Biochemist: The target is an archaeal transcriptional regulator, with this sequence: MNRTNQSTIIKEAINSYLDKGVTDKQDIYTKVVDELGVPRPTVRRVARDLRTELLQKIQILQSDMPKATVATTEEDE

The starting minibinder is: SLKEEIVEALKKFFSEEEAEAIGMILYVSAAKAGGEKKVKSFLSKLRKLVKESFAGKMEALQEIFKAAGLPVPKTPEEAFEILESLLDDIL

This is the structural model for those sequences.
């Protein structure tokens, strides 16, 4: 059995509760612990990883779109 | 789901990955502020924005934040800070 499978299952559970409108993170942690029977510190760690993933996806908002265009050389036109 | 509909609308303005992240954050923020009613209000405004033309992504982003009832960012960096703050309350 693949050890990383647990982290994926926990992320899916967290996302499911967020999707249903559960907005309090302590409530989410409790619900995931109750559903999956995993330790609360493990749930918190996976949630922190998910937070990091989401922040990485939105970091591109800080990028200047002209910078990406300028970085393309004129030869590629 | 309402979250998925918000994400789909956001794909008009952002990549799939960006729309998924921004959409989740804004969905939960709206749900927190006023439940399903607030989420539906936001989605209705967002669908109108999808039909509009904007000079660039920043102008679209500003209108999206306004529709969500959030402070309107002046820069992409401010938009990131607002979203990060909202996410801290969620995760």
């Amino acid at each position: 059995m693949n050890r990383t499978n647990q982290s994926t299952i926990i992320k899916e559970a967290i996302n499911s509760y967020l999707d249903k409108g559960v907005t309090d993170k302590q409530d989410i942690y409790t619900k995931v612990v109750d559903e999956l029977g995993v330790p609360r510190p493990t749930v918190r760690r996976v949630a922190r990883d998910l937070r990091t993933e989401l922040l990485q996806k939105i970091q591109i908002l800080q990028s200047d779109m002209p910078k990406a265009t300028v970085a393309t050389t004129e030869e590629d036109e | 789901s309402l979250k998925e509909e918000i994400v789909e609308a956001l794909k008009k303005f952002f990549s799939e990955e960006e729309a998924e992240a921004i959409g989740m954050i804004l969905y939960v923020s709206a749900a927190k502020a006023g439940g399903e009613k607030k989420v539906k209000s936001f989605l209705s405004k967002l669908r109108k924005l999808v039909k509009e033309s904007f000079a660039g992504k920043m102008e679209a982003l500003q209108e999206i934040f306004k529709a969500a009832g959030l402070p309107v960012p002046k820069t992409p960096e401010e938009a990131f800070e607002i979203l990060e703050s909202l996410l801290d309350d969620i995760l």

Nothing here is measured in an assay; all structures and effects on binding are computed predictions.

How would you describe the impact of M24K, V28K and D88A on binding?

Structural biologist: Strongly negative, the predictions say. Originally, binder Met24 and Val28 rest against target Leu18, and binder Asp88 forms a salt bridge with target Arg51. The variant cannot be placed reliably. Putting charges beside a leucine may be costly, but no single substitution can be blamed. The starting sequence remains the working design.

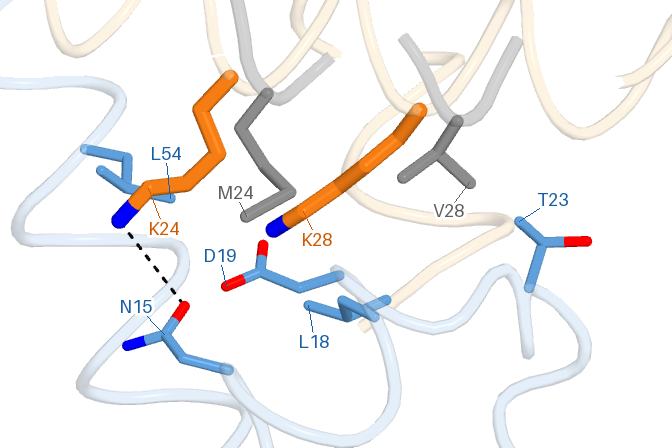
V28K and M24K near target Leu18, Asp19 and Thr23, with old side chains gray, new ones orange and target residues blue. Here and below, any dashes link polar atoms that lie close in one sampled model; the discussion ignores those that don't recur across predictions.

Biochemist: Do P76L, F80S and L83R weaken the interaction?

Structural biologist: Yes, severe weakening is predicted, so they are dropped. Binder Phe80 covers target Leu55, Ile58, Gln59 and Gln62, while binder Leu83 shares Ile58 and binder Pro76 shares Gln62. No dependable arrangement emerges afterward. A small serine and a charged arginine probably suit that partly hydrophobic surface poorly.

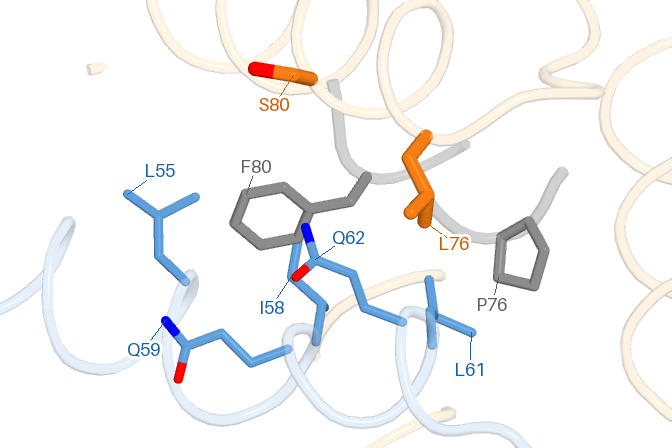
F80S and P76L, overlaid on the earlier pose, near target Leu55, Ile58 and Gln62.

Biochemist: Would you label E17D, F54Y and D88Y a gain, a loss or neutral?

Structural biologist: Neutral in the model, so the working design stands. Binder Asp17 meets target Lys57 as the glutamate does, and binder Tyr54 only grazes target Thr69. Binder Tyr88 keeps the backbone hydrogen bond to target Lys25 and leans on target Arg51. That arginine loses its salt bridges to binder positions 84 and 88, suggesting they are dispensable.

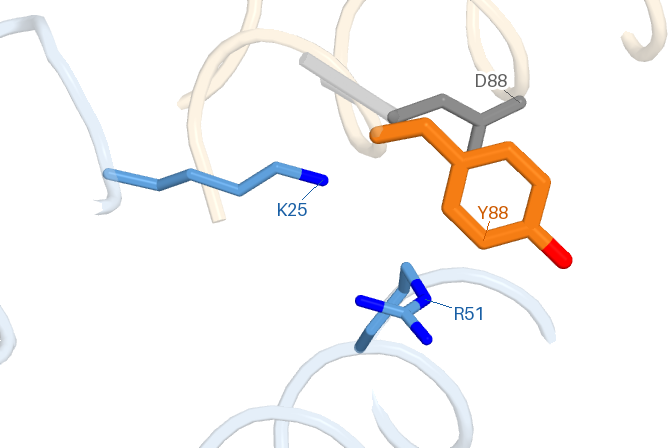
D88Y beside target Lys25 and Arg51.

Biochemist: What impact do Y27Q, V28Y and D89T have?

Structural biologist: Negative, most likely, and they are left out. Binder Tyr27 lies against target Asp19 and Gly21 and hydrogen bonds to the Asp19 backbone, whereas glutamine makes no lasting contact. Binder Tyr28 keeps target Leu18 but loses Thr23, and binder Met24 leaves Leu18. Binder position 89 stays peripheral. Poorer coverage of this patch may explain the decline.

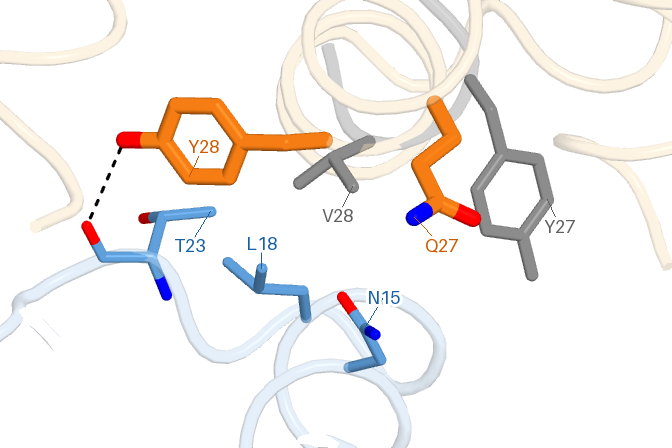
Y27Q and V28Y near target Leu18 and Thr23, with the old binder overlaid on the new pose.

Biochemist: Is the interaction weakened by A21I, M24K and A60K?

Structural biologist: No, predicted binding is essentially unaffected, and none is kept. Binder Ile21 adds target Ile58 to the alanine's contacts. Binder Lys24 trades packing on target Leu18 for a salt bridge with target Asp19, while binder Lys60 makes no steady contact. Elsewhere, binder Leu83 loses target Ile58, so gains and losses may cancel.

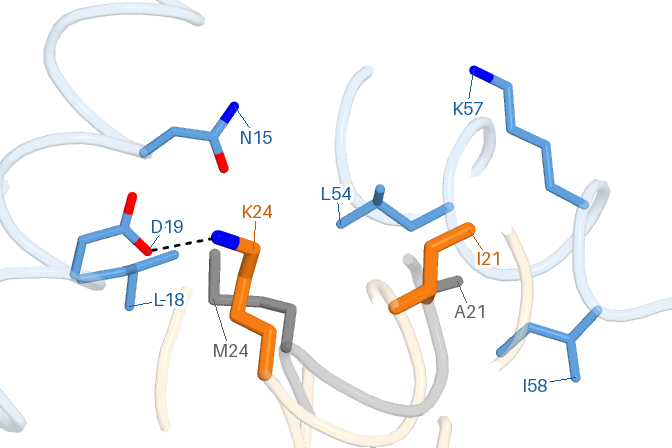
A21I and M24K near target Leu18, Asp19 and Ile58.

Biochemist: Gain, loss or neutral for A21F, F80Y and L91K?

Structural biologist: A large predicted loss, so they are discarded. Binder Leu91 normally nestles against target Leu50 and Arg51, where lysine would bring positive charge near an arginine. The bulkier residues at binder positions 21 and 80 might also crowd the interface. Without a trustworthy structure for the variant, both ideas are conjecture.

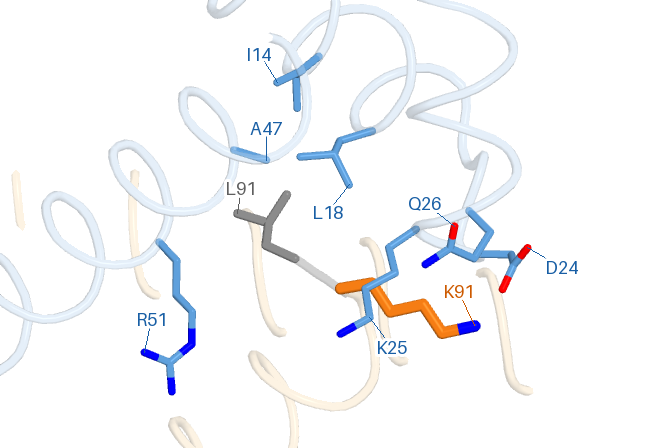
L91K, overlaid on the earlier pose, near target Lys25, Ala47 and Arg51.

Biochemist: How would you describe the effect of F80H, L83F and L91M?

Structural biologist: Positive, most likely, and all three enter the working design. Binder His80 touches target Leu61 in place of the phenylalanine's broader patch, while binder Phe83 retains target Ile58 and adds Leu61. Binder Met91 keeps the leucine's contacts, reaches target Leu54 and gains a backbone hydrogen bond to target Arg51. A larger ring and a flexible methionine plausibly fit these nonpolar surfaces better, though their contributions cannot be separated.

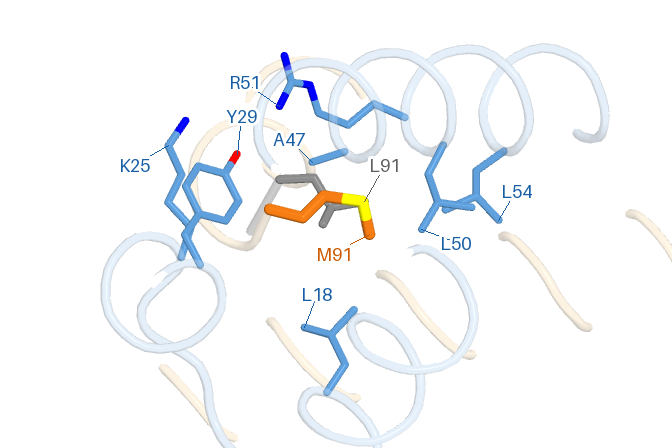
L91M among target Tyr29, Leu50, Arg51 and Leu54.

Biochemist: Do A31H and F83M weaken binding?

Structural biologist: Yes, they are expected to, and neither is adopted. Binder His31 reaches target Gly21, which alanine does not, but binder Met83 loses target Leu61 and holds only Ile58. Binder Met91 also loses its backbone hydrogen bond to target Arg51. The salt bridges to that arginine return, apparently without compensating.

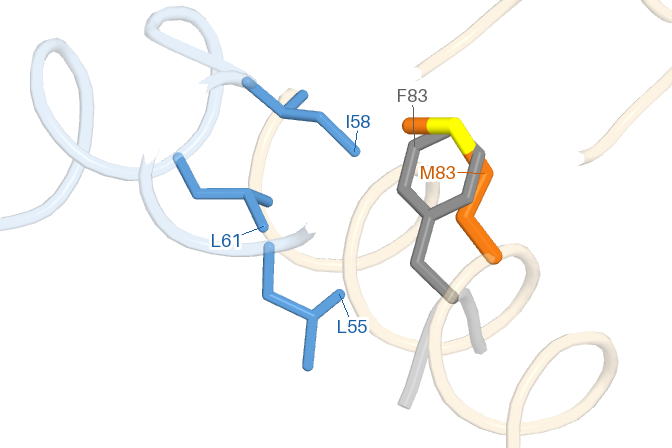
F83M near target Leu55, Ile58 and Leu61.

Biochemist: How would you label the round with E81A and D88K?

Structural biologist: Neutral, by prediction, leaving the working design unchanged. Binder position 81 has no stable contact either way. Binder Lys88 gives up the aspartate's salt bridge with target Lys25, keeps the backbone hydrogen bond to it, and settles against target Arg51. That looks like an even exchange.

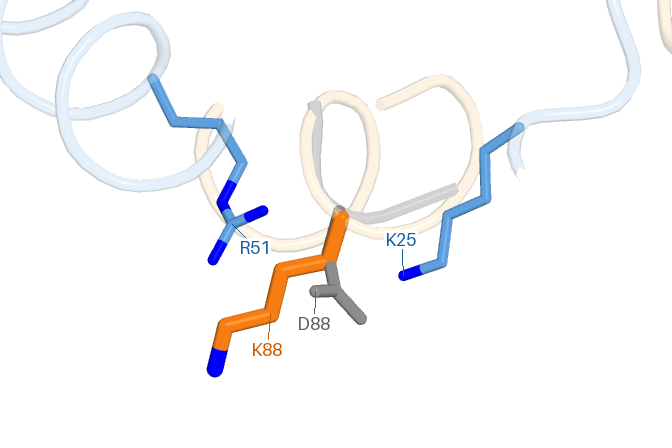
D88K beside target Lys25 and Arg51.

Biochemist: And the impact of D88K paired with A31L?

Structural biologist: Most likely positive, and both are carried forward. Where binder Ala31 just brushes target Thr23, leucine packs against Gly21 and Thr23 in that target loop. Binder Lys88 behaves as in the previous round, which points to the leucine's longer nonpolar reach as the probable benefit. This comes despite binder Tyr27 losing its hydrogen bond and packing with target Asp19.

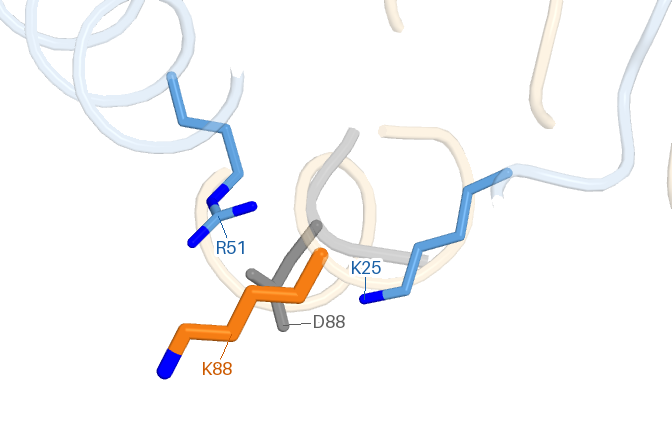
D88K with target Lys25 and Arg51.

Biochemist: Do H80I and M91L loosen the interaction?

Structural biologist: Yes, modelled binding weakens, so neither stays. In the working design, binder His80 contacts target Leu55 and Leu61, but isoleucine hardly reaches the surface. Binder Leu91 picks up target Ala47 while losing target Leu54 and the backbone hydrogen bond to Arg51. The branched side chains may simply fit less well than the ring and the longer methionine.

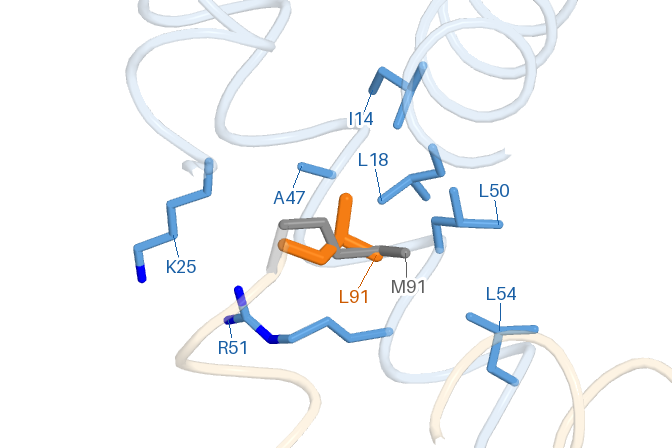
M91L among target Ala47, Leu50, Arg51 and Leu54.

Biochemist: Is the K3Y, K57M and P76F variant a gain, a loss or neutral?

Structural biologist: A heavy computed loss, and it is set aside. Beforehand, binder Lys3 forms a salt bridge with target Asp19, binder Lys57 contacts target Ile60 and Met65, and binder Pro76 meets target Leu61. The variant has no reliable placement. Removing the charge pair or the shape-constraining proline could matter, but the cause is unresolved.

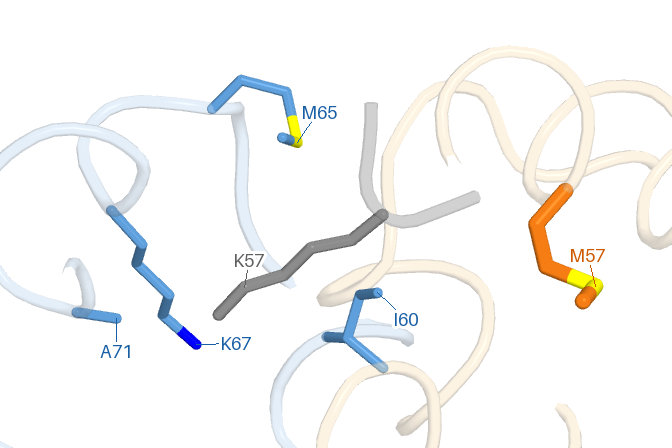
K57M, overlaid on the earlier pose, near target Ile60, Met65 and Lys67.

Biochemist: What is the impact of Y27W, F65L and E84K?

Structural biologist: Positive, according to the predictions, and all three join the working design. Binder Tyr27 by now only skims target Leu18 and Asp19, whereas tryptophan packs against both and against Gly21. Binder position 65 stays off the interface, and binder position 84 touches target Leu55 with either charge. The broad indole ring is the most visible explanation, although it is not tested alone.

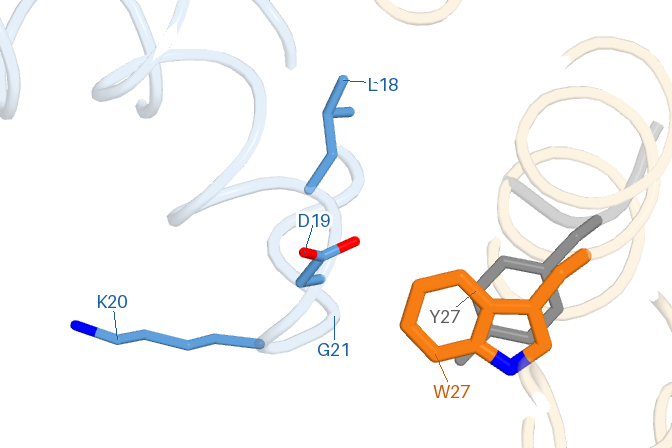
Y27W near target Leu18, Asp19 and Gly21.

Biochemist: Does combining E18K, K32T and L87V weaken the interaction?

Structural biologist: Yes, sharply in the model, so the combination is rejected. Binder Glu18 packs against target Ile58 and Gln59 and hydrogen bonds to the backbone of Gln59 and Ile60. Lysine, whose side chain cannot accept hydrogen bonds, makes only glancing contacts. The shorter binder Val87 loses target Leu54, while binder Thr32 retains target Thr23. Binder Lys57 and Met58 also leave target Ile60, so several losses may add up.

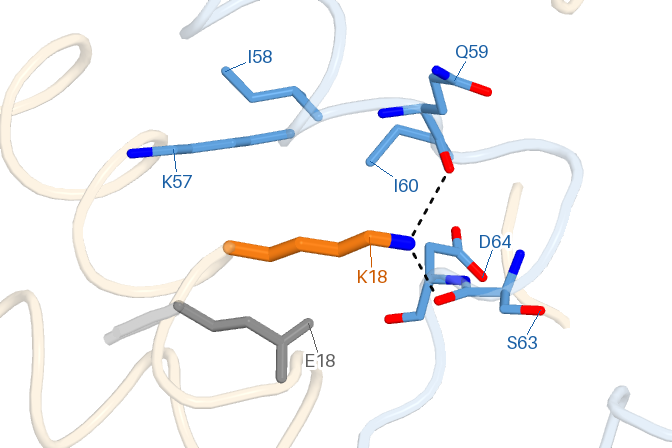
E18K near target Lys57, Ile58, Gln59 and Ile60.

Biochemist: Which label fits E18Q with F83V?

Structural biologist: Neutral is the prediction, and the working design is retained. Binder Gln18 loses the glutamate's hydrogen bonds, and binder Val83 contacts target Leu55 instead of Ile58 and Leu61. Those losses alone do not explain a tie. Compensation may come from binder Phe14 and Lys57 meeting target Leu61, and from a backbone hydrogen bond between binder Pro76 and target Gln62.

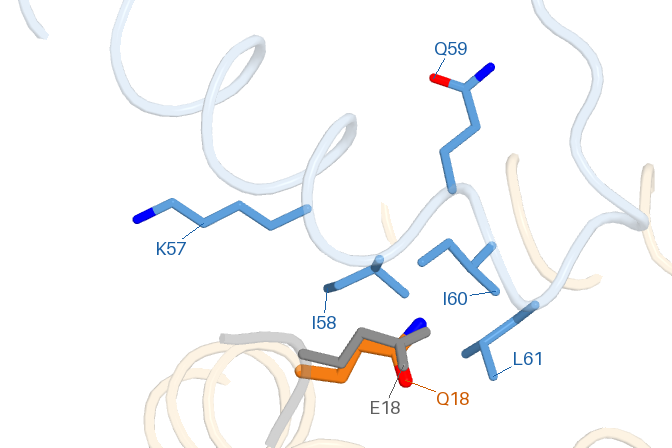
E18Q near target Lys57, Ile58, Ile60 and Leu61.

Biochemist: How would you describe the impact of V28K and M58N?

Structural biologist: Very negative, most likely, so neither is taken up. Binder Val28 sits against target Leu18 and Thr23, and binder Met58 against target Ile60. Both substitutions put polar groups where hydrophobic ones make contact, which may be why no convincing complex is predicted.

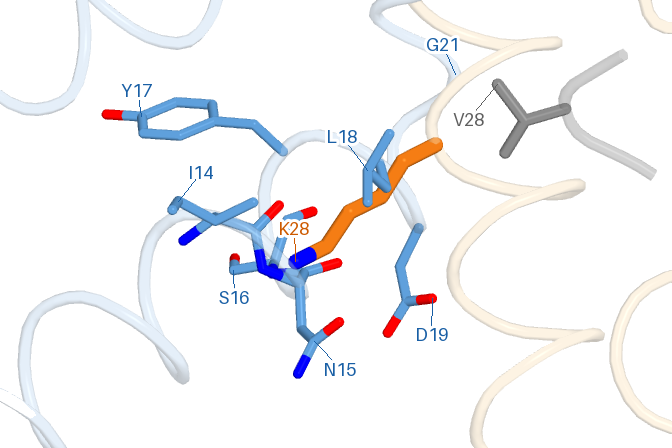
V28K, overlaid on the earlier pose, near target Leu18, Asp19 and Gly21.

Biochemist: Which design comes out best overall?

Structural biologist: The one carrying Y27W, A31L, F65L, H80 in place of Phe80, L83F, E84K, D88K and L91M. It is predicted to bind far better than the start, with a confidently modelled interface. Its sequence is: SLKEEIVEALKKFFSEEEAEAIGMILWVSALKAGGEKKVKSFLSKLRKLVKESFAGKMEALQEILKAAGLPVPKTPEEAHEIFKSLLKDIM

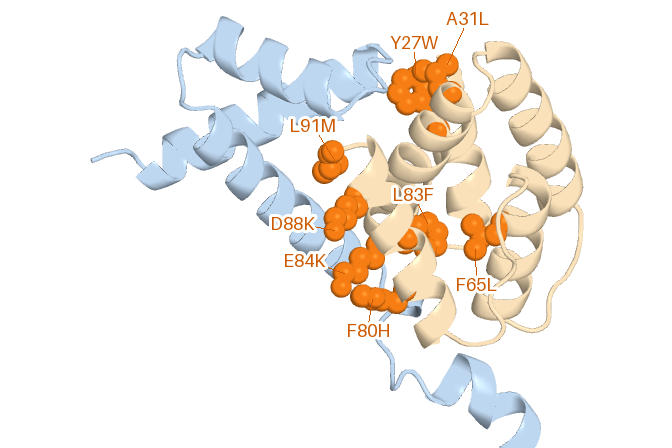
The final complex, with the target pale blue, the binder pale orange and side chains that differ from the start as orange spheres.

Biochemist: So what does this target want from a binder?

Structural biologist: The predictions favor close, largely nonpolar coverage of three regions. Around target Leu18, Gly21 and Thr23, they favor a broad aromatic at binder position 27, valine at 28 and leucine at 31. Along target Leu54, Leu55, Ile58 and Leu61, they favor the rings of binder His80 and Phe83 together with Leu87. Nearby, binder Met58 covers target Ile60 and binder Glu18 bonds to the target backbone, though E18Q with F83V is tolerated. At target Leu50, Arg51 and Leu54, they favor a flexible methionine at binder position 91, with backbone hydrogen bonds to target Tyr29 and Arg51.

Salt bridges to target Arg51 appear optional, and binder position 88 accepts quite different side chains while keeping its backbone hydrogen bond. The predictions argue against lysine at binder positions 18, 28 and 91, and against swapping hydrophobic contacts for serine at 80, arginine at 83 or asparagine at 58. Each of these warnings comes from substitutions made in combination, so the blame at any one position remains an inference.